A minibinder against a Sphingomonadales nucleotidyltransferase family protein

This site on a nucleotidyltransferase family protein from Sphingomonadales posed a problem of mixed chemistry. A binder had to cover aromatic side chains and a partly nonpolar helix while accommodating the acidic and basic groups around them.

Target sequence: MDANAALAETLRLLGPRLDAARCSWTVIASAAVALHTGHAAGVGDLDVLLDEAGAAAAFAALGLPLTTGAGTDRFRSRLFGTWHGGPLAVELFAGFELCSSGHWQEVRVEERLEVEFQGVRAYVPSQAELAAMLLRFGREKDRARAAMLSASGRFPSRSGSV

Starting binder, 74 residues: NVFNDNDDSEEDLEEMISAFPYLLGKFLEAIREARRRGLLGDPEVQAHIQTMLEALGIILEVIISRIERRARRQ

Modelled complex:
Amino acid sequence: MDANAALAETLRLLGPRLDAARCSWTVIASAAVALHTGHAAGVGDLDVLLDEAGAAAAFAALGLPLTTGAGTDRFRSRLFGTWHGGPLAVELFAGFELCSSGHWQEVRVEERLEVEFQGVRAYVPSQAELAAMLLRFGREKDRARAAMLSASGRFPSRSGSV
Amino acid sequence: NVFNDNDDSEEDLEEMISAFPYLLGKFLEAIREARRRGLLGDPEVQAHIQTMLEALGIILEVIISRIERRARRQ
């Protein structure tokens, strides 16, 4: 299965389950970049941020236990789970926080966009918000991912986009 | 995986190497379209071209740096 088909099939299986649970969900990180660029080559899994209010219902709908999230020196979450119902593993988390300058700060998506990828609906941050999020994460790979958004952008439209 | 803080992940390197040819191709398509429409002389278009080139350069720098680190460990 090629990379685009794997991402699309994973979203096709995931999305209705999260929607039925009435949980707002947003794809972030590398898969979100791919949803903006239209090309999923190299995407190995999905990272999905859940609205905290609906997260317990979403975990139940996916058959995941309600366990506290794993953490690193850089990231933590109140809830965390891995779903294997599609071609790509899906990491789901709620209450997601980033450690910046010794302080934990909530990672939120303020402007969620609905997108279509190979006929399948998904939600991502806007390009600007996704780029800002990746630069806040601050790892070498996050800088490269933010650059992928800039490299794939269209020219500003005045009398025609380029 | 967001929680993976390993800067030397082979999966992350493969992500960048897999994406780069596609992104370069999309950039070149945009340039050809701008040329067809006579927009290459527009300062706003020129600034955007430079932004896209700088972004491609950042991706290449990361790829090269990662390959060099891997080579030094071997």
């Amino acid at each position: 299965m090629d990379a685009n088909a794997a991402l699309a099939e994973t979203l096709r299986l995931l999305g209705p389950r999260l929607d039925a649970a009435r949980c707002s969900w947003t794809v972030i990180a590398s898969a979100a970049v791919a949803l903006h660029t239209g090309h999923a080559a190299g995407v190995g899994d999905l990272d999905v941020l859940l609205d905290e209010a609906g997260a317990a219902a979403a975990f139940a709908a996916l058959g995941l236990p309600l366990t506290t999230g794993a953490g690193t020196d850089r990231f933590r979450s109140r809830l965390f789970g891995t779903w294997h119902g599609g071609p790509l593993a899906v990491e789901l988390f709620a209450g997601f926080e980033l450690c910046s300058s010794g302080h934990w700060q909530e990672v939120r998506v303020e402007e969620r966009l609905e997108v279509e990828f190979q006929g399948v609906r998904a939600y991502v941050p806007s390009q600007a918000e996704l780029a800002a999020m990746l630069l806040r994460f601050g790892r070498e790979k996050d800088r490269a991912r933010a650059a992928m958004l800039s490299a794939s952008g269209r020219f500003p439209s005045r009398s025609g986009s380029v | 995986n967001v929680f993976n803080d390993n800067d030397d992940s082979e999966e992350d390197l493969e992500e960048m190497i897999s994406a780069f040819p596609y992104l370069l191709g999309k950039f070149l398509e945009a340039i050809r379209e701008a040329r067809r429409r006579g927009l290459l002389g527009d300062p706003e278009v020129q600034a955007h071209i430079q932004t896209m080139l700088e972004a491609l350069g950042i991706i290449l720098e990361v790829i090269i740096s990662r390959i060099e680190r891997r080579a030094r460990r071997q």

The binder laid its N-terminal loop against the target's Phe75, Phe80, Phe93 and Phe96, and its two helices around Ala144, Ala147 and Met148. All structures, and all verdicts on whether binding rose, fell or held, came from computation rather than measurement. Each mutant was made from, and compared with, the best design so far, called the reference. Changed residues belong to the binder, and the partners they touch belong to the target.

1. Glu15 to Met, Leu23 to Val and Ala55 to Leu were combined. Glu15 had formed a salt bridge with Arg145, Leu23 had rested on Met148, and Ala55 had lain against Ala147, Ser150 and Ala151. The mutant ranked far lower, and no reliable binding pose emerged. A lost charge pair or crowding at position 55 may have been responsible.

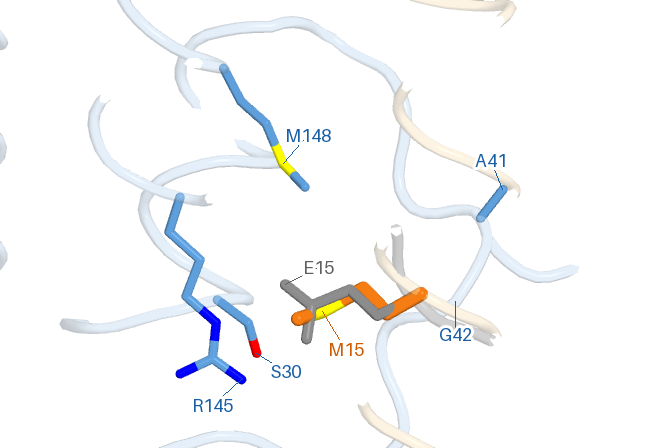
Glu15 to Met, overlaid on the earlier design's pose near Gly42, Arg145 and Met148, with the old side chain gray, the new one orange and target residues blue. Only one of the repeated predictions is pictured each time, with dashes for its possible hydrogen bonds; some don't hold up in repeat predictions, and the text doesn't count them.

2. Asn1 became Ser, Ala19 became Leu and Glu44 became Asp. Asn1 had hydrogen-bonded to Asp45 through its backbone and touched Glu91, Ala19 had met Met148, and Glu44 had grazed Pro156. Predicted binding was stronger, and this mutant became the reference. Ser1 kept the backbone bond and added a hydrogen bond to Glu91, Leu19 lay on Met148, and Asp44 settled against Pro156. The added bond and the larger nonpolar side chain were both plausible contributors.

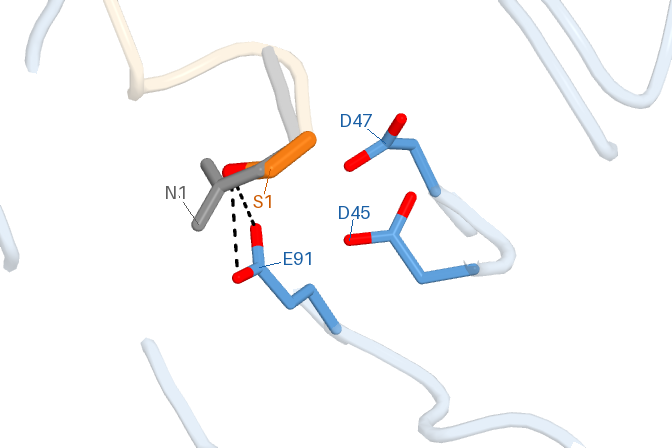
Asn1 to Ser, with the target's Asp45, Asp47 and Glu91.

3. The next changes were Phe3 to Met, Asp12 to Ser and Arg66 to Pro. Phe3 had nestled among the target's phenylalanines, Asp12 had paired with Lys141, and Arg66 had skimmed Glu140. The ranking was essentially unchanged, so the reference stayed. Met3 retained Phe75, Arg76, Phe80 and Phe96 as partners, suggesting that a flexible nonpolar chain could stand in for the ring. Ser12 gave up the salt bridge at no evident net cost.

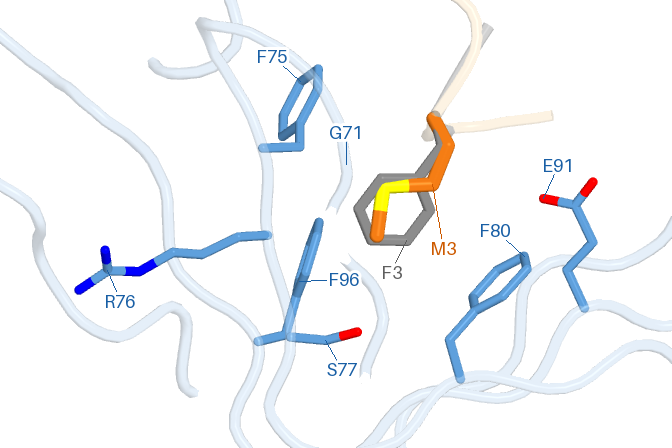
Phe3 to Met, with the target's Phe75, Arg76, Phe80 and Phe96.

4. Asp7 to Asn, Ala55 to Glu and Ile59 to Met were tested together. Asp7 had sat near the like-charged Glu140, while Ala55 and Ile59 had rested on Ala147 and Ala144, respectively. Predicted binding was much weaker, and the complex could not be modelled with confidence. Placing a carboxylate against a nonpolar helix face probably outweighed any relief of repulsion, although Met59 could also have interfered.

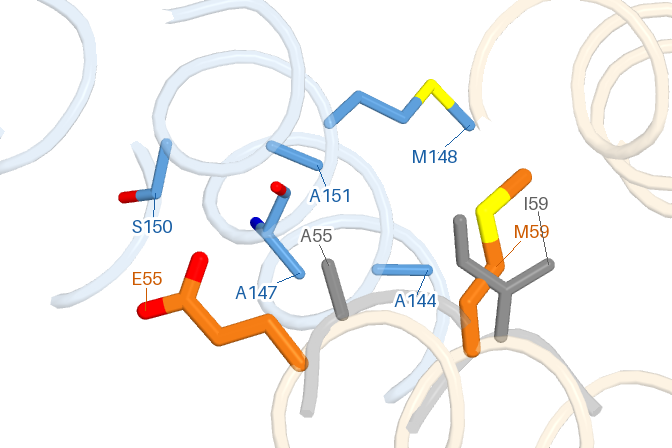
Ala55 to Glu and Ile59 to Met, with the target's Ala144, Ala147, Met148 and Ala151.

5. Asp7 was changed to Glu, Asp12 to Asn and Pro21 to Ser. Asp7 had neighbored Glu140, Asp12 had bridged to Lys141, and Pro21 had made no lasting contact. This mutant ranked higher and was carried forward as the reference. Glu7 hydrogen-bonded to the backbone of Glu140 and Lys141, despite the nearby like charge, while Asn12 only brushed Lys141. The binder's Leu19 also gained Ala144 and Arg145 as partners. Better seating against this helix may have helped, but no single change could be credited.

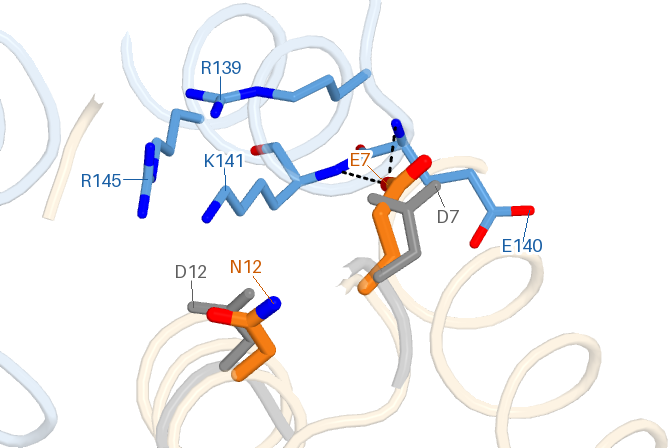
Asp7 to Glu and Asp12 to Asn, with the target's Arg139, Glu140, Lys141 and Arg145.

6. Met16 to Ile accompanied Ser18 to Gly and Ala55 to Gly. Met16 had touched Lys141 and Ala144, Ser18 had touched Ala41, and Ala55 had touched Ala147. The mutant fell far below the reference. Ile16 kept both partners, but Gly18 lost its contact and Gly55 scarcely reached the target. Glycine removes packing surface and tends to destabilize helices, so both of the binder's helices may have suffered.

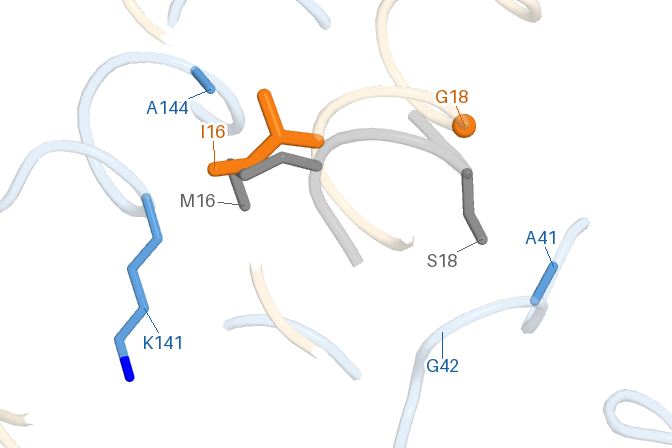
Met16 to Ile and Ser18 to Gly, with the target's Ala41, Gly42, Lys141 and Ala144.

7. Glu7 returned to Asp, Tyr22 became Phe and Phe27 became Tyr. Glu7 had bonded to the backbone of Glu140 and Lys141. Tyr22 had bonded to the backbone of Thr37 and packed against Thr37, His39 and Met148, while Phe27 had no steady partner. Predicted binding held level, and the reference was retained. Phe22 preserved the ring contacts. The hydrogen bonds at positions 7 and 22 disappeared, so neither set seemed essential.

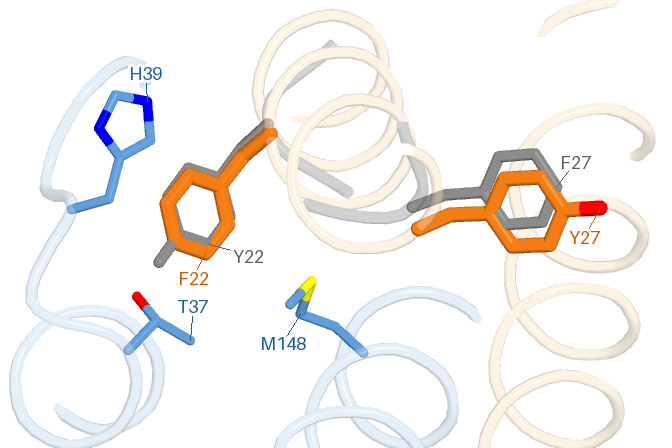
Tyr22 to Phe and Phe27 to Tyr, with the target's Thr37, His39 and Met148.

8. This mutant carried Ser1 to Ile, Leu23 to Arg and Met52 to Ile. Ser1 had bonded to Asp45 and Glu91, Leu23 had covered Met148 and Ala151, and Met52 had lightly touched Ala151. It ranked much lower. Ile1 lost both bonds, and the binder's Val2 lost its backbone bond to Asp47. Arg23 bonded to the backbone of Met148 but left Ala151. A loosened terminus and a charge on a nonpolar patch were both possible causes.

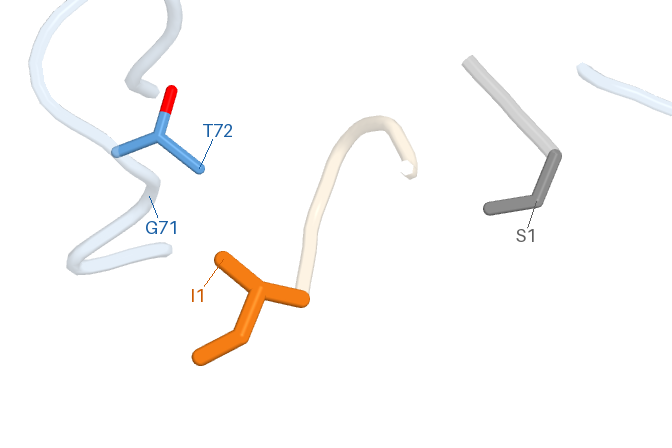
Ser1 to Ile, with the old binder overlaid on the new pose near the target's Gly71 and Thr72.

9. Ser1 to Asn was joined by Leu39 to Ile and Val62 to Asn. Ser1 had engaged Asp45 and Glu91, Leu39 had grazed Phe155, and Val62 had leaned on Glu140. Predicted binding was weaker. Asn1 lost the hydrogen bond to Glu91, Ile39 packed against Phe155, and Asn62 bonded to the backbone of Glu140. That new bond may have been a poor exchange for valine's nonpolar surface.

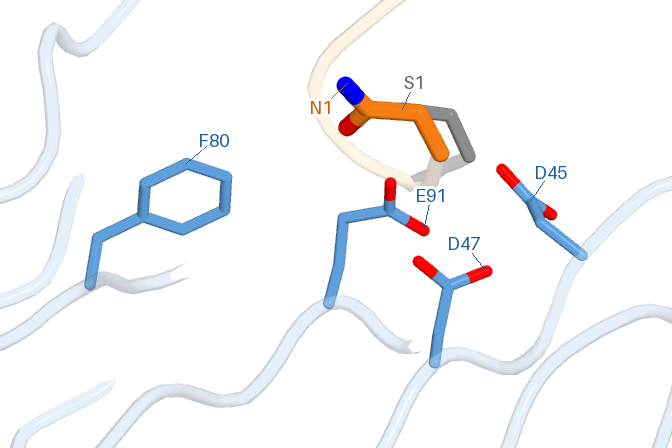
Ser1 to Asn, with the target's Asp45, Asp47, Phe80 and Glu91.

10. Ser1 became Ala, Phe3 became Tyr and Ile59 became Met. Ser1 had bonded to Asp45 and Glu91, Phe3 had occupied the aromatic cluster, and Ile59 had met Ala144. The ranking dropped sharply, with no dependable pose. A hydroxyl may have suited the cluster poorly, but Met59, shared with mutant 4, was also suspect.

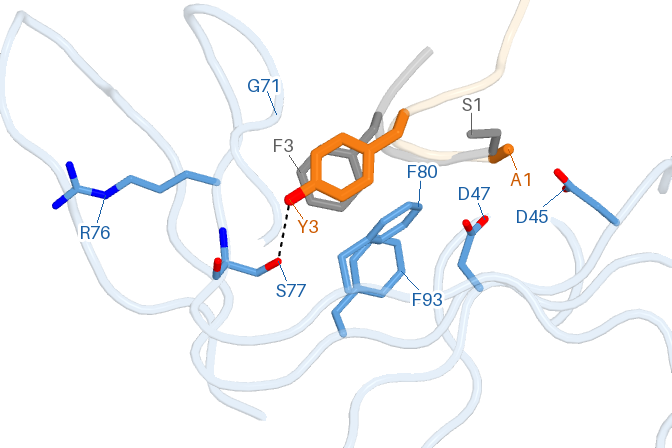
Phe3 to Tyr and Ser1 to Ala, with the target's Asp45, Arg76, Phe80 and Phe93.

11. Ser1 to Asn and Tyr22 to Phe were combined with Ile67 to Leu. Ser1 had bonded to Asp45 and Glu91, Tyr22 had bonded to Thr37, and Ile67 had no regular partner. The mutant ranked about level with the reference, which stayed. Asn1 kept the backbone bond to Asp45, and Phe22 kept its packing. Since Asn1 was tolerated here, the loss in mutant 9 more likely involved position 39 or 62.

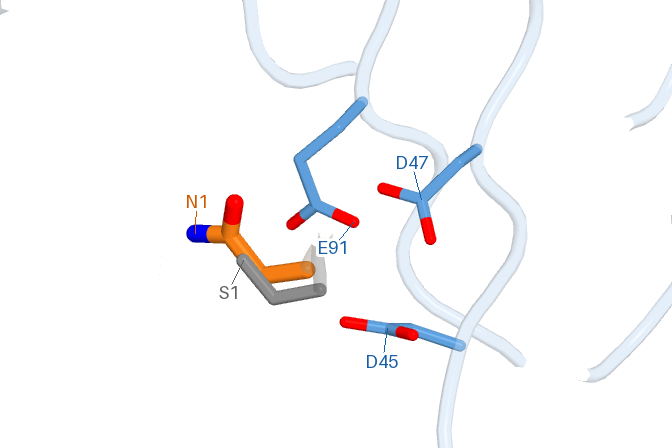
Ser1 to Asn, with the target's Asp45, Asp47 and Glu91.

12. The changes were Phe3 to Ile, Leu23 to Val and Arg69 to His. Phe3 had contacted Ala70 and the aromatic cluster, Leu23 had covered Met148 and Ala151, and Arg69 had formed a salt bridge with Glu140. The mutant ranked lower. Ile3 and Val23 kept most or all of their partners, but His69 lost Glu140, and the binder's Val2 and Asn4 lost backbone bonds to Arg139. The missing charge pair or a shifted loop could explain the decline.

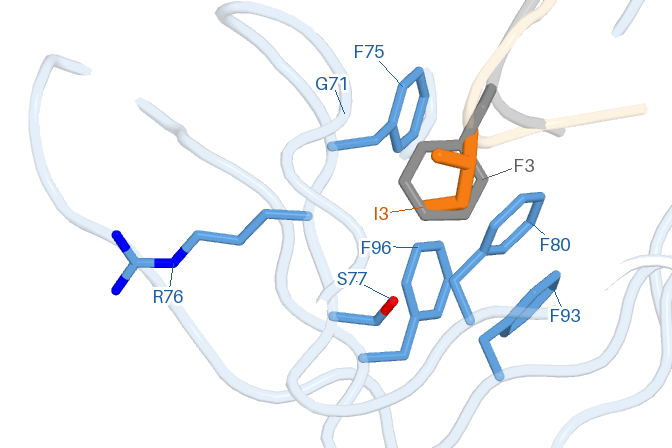
Phe3 to Ile, with the target's Phe75, Phe80, Phe93 and Phe96.

13. Glu7 to Asp and Phe27 to Tyr were paired with His48 to Tyr. Glu7 had bonded to the backbone of Glu140 and Lys141, Phe27 had made no stable contact, and His48 had lain on Phe155 and Pro156. Predicted binding was about the same, leaving the reference in place. Tyr48 added backbone bonds to Gly153 and Phe155, without net benefit. Asp7 was again tolerated, casting doubt on Glu7 as the source of the gain in mutant 5.

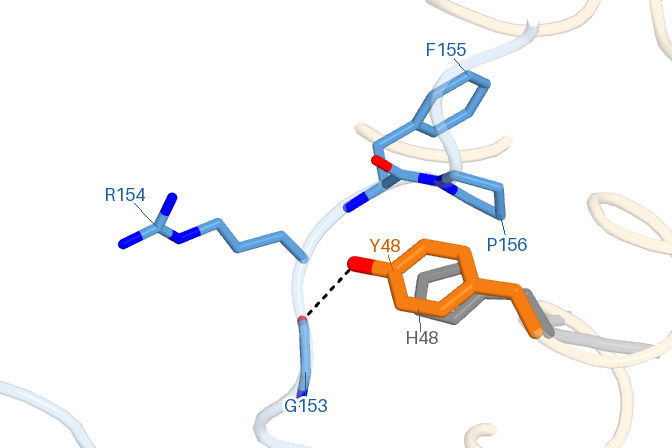
His48 to Tyr, with the target's Gly153, Arg154, Phe155 and Pro156.

14. Val2 was changed to Arg, Phe3 to Leu and Val45 to Leu. Val2 and Phe3 had shared the aromatic cluster, with Val2 also bonding through its backbone to Asp47 and Arg139. Val45 had touched Phe155 and Pro156. Predicted binding was far weaker. Arg2 left the rings for Asp45 and Glu91, Leu3 shifted toward Phe137, and the binder's Asn4 lost its backbone bonds. The charged side chain probably pulled the loop out of register.

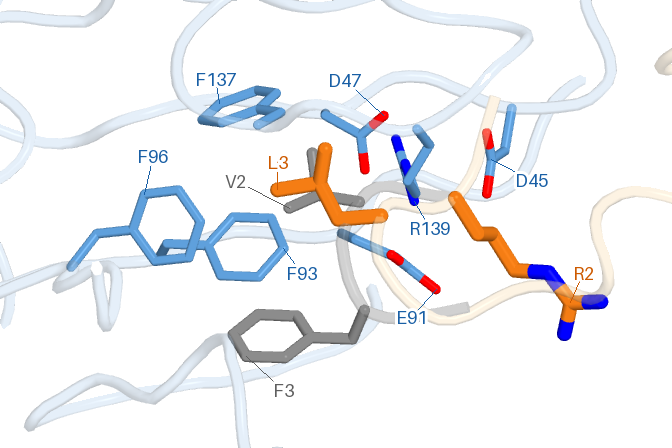
Val2 to Arg and Phe3 to Leu, with the target's Asp45, Glu91, Phe93, Phe96 and Phe137.

15. Ser1 to Asn, Val2 to Gly and Glu7 to Asp were made together. Ser1 and Glu7 had supplied hydrogen bonds, while Val2 had packed against Ile28, Asp47, Phe75, Phe93 and Phe96. This mutant ranked below the reference. Gly2 made only fleeting contact, and the binder's Phe3 moved away from Arg76 and Phe80. Because Asn1 and Asp7 had each been tolerated elsewhere, removal of the valine side chain was the likeliest cause.

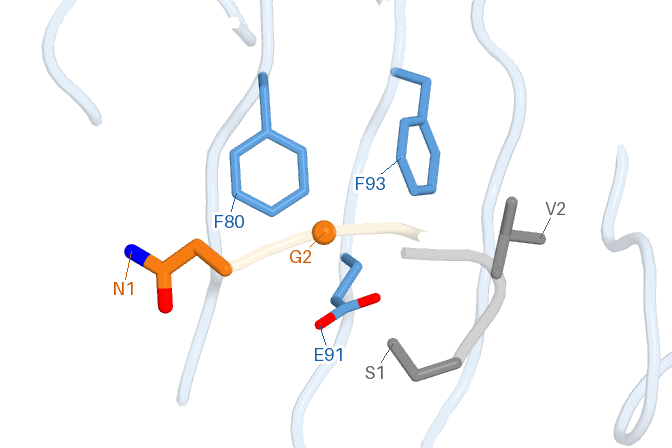
Val2 to Gly and Ser1 to Asn, with the old binder overlaid on the new pose near the target's Phe80, Glu91 and Phe93.

16. Glu15 became Leu, Arg37 became Lys and Ser65 became Tyr. Glu15 had paired with Arg145, Arg37 had skimmed Phe155 and Pro156, and Ser65 had hydrogen-bonded to Glu140. A large fall in ranking followed. Leu15 still touched Gly42 and Arg145 but could form no salt bridge, Lys37 lost contact, and Tyr65 only brushed Glu140. Together with mutant 1, this suggested that position 15 needed its charge, although neither mutant isolated it.

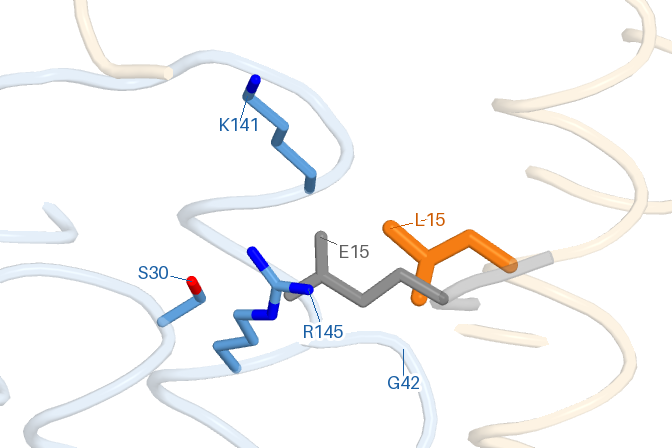
Glu15 to Leu, with the target's Gly42, Lys141 and Arg145.

17. Phe3 to Arg, Leu23 to Glu and Ala55 to Asp were introduced. Phe3 had sat in the aromatic cluster, Leu23 on Met148 and Ala151, and Ala55 on Ala147. Predicted binding weakened greatly. Arg3 retained only Phe80 and Phe93, Glu23 bonded to His39 but left Ala151, and Asp55 hardly met the target. The cost of stripping water from charges at nonpolar sites was a likely reason.

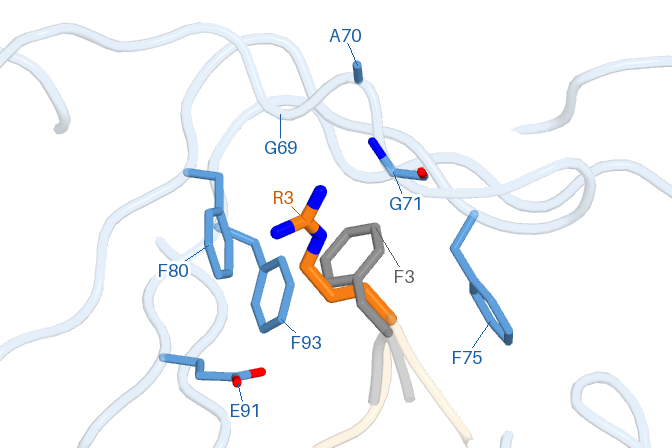
Phe3 to Arg, with the target's Phe75, Phe80, Glu91 and Phe93.

The best design overall was mutant 5, which ranked higher than the start and had a confidently predicted interface. It carried Ser1, Leu19 and Asp44 from mutant 2, together with Glu7, Asn12 and Ser21.

Final binder: SVFNDNEDSEENLEEMISLFSYLLGKFLEAIREARRRGLLGDPDVQAHIQTMLEALGIILEVIISRIERRARRQ

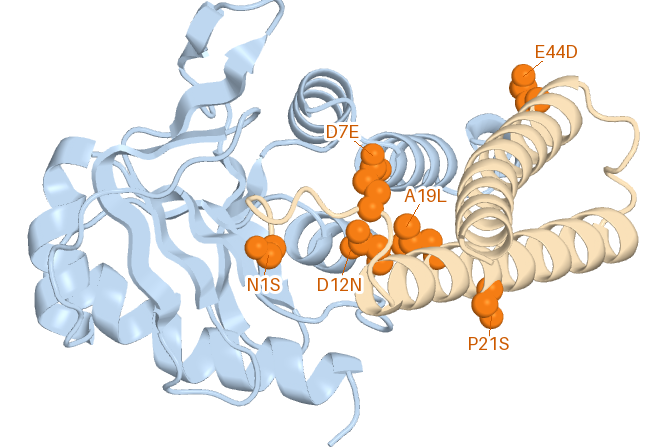
The final complex, with the target pale blue, the binder pale orange and side chains that differ from the start as orange spheres.

Because changes always came in groups, preferences at single positions remained inferences. The predictions favored a binder loop with nonpolar side chains at positions 2 and 3, namely Val followed by Phe or possibly Met, set among the target's phenylalanines. Backbone bonds to the target's Asp45, Asp47, Arg139 and Lys141 held this loop, and Ser or Asn suited position 1. On the binder's helices, they favored Leu19, Leu23 and an aromatic ring at position 22 around the target's Met148, a small Ala55 against Ala147, and Ile59 against Ala144. At the polar margins, they favored the binder's Glu15 opposite Arg145, and its Val62, Ser65 and Arg69 around Glu140.

The predictions disfavored mutants with charges at binder positions 2, 3, 23 or 55, a nonpolar residue at 15, glycine at 2, 18 or 55, leucine at 55, or methionine at 59. Extra hydrogen bonds to the target's loop around Phe155 brought no predicted gain.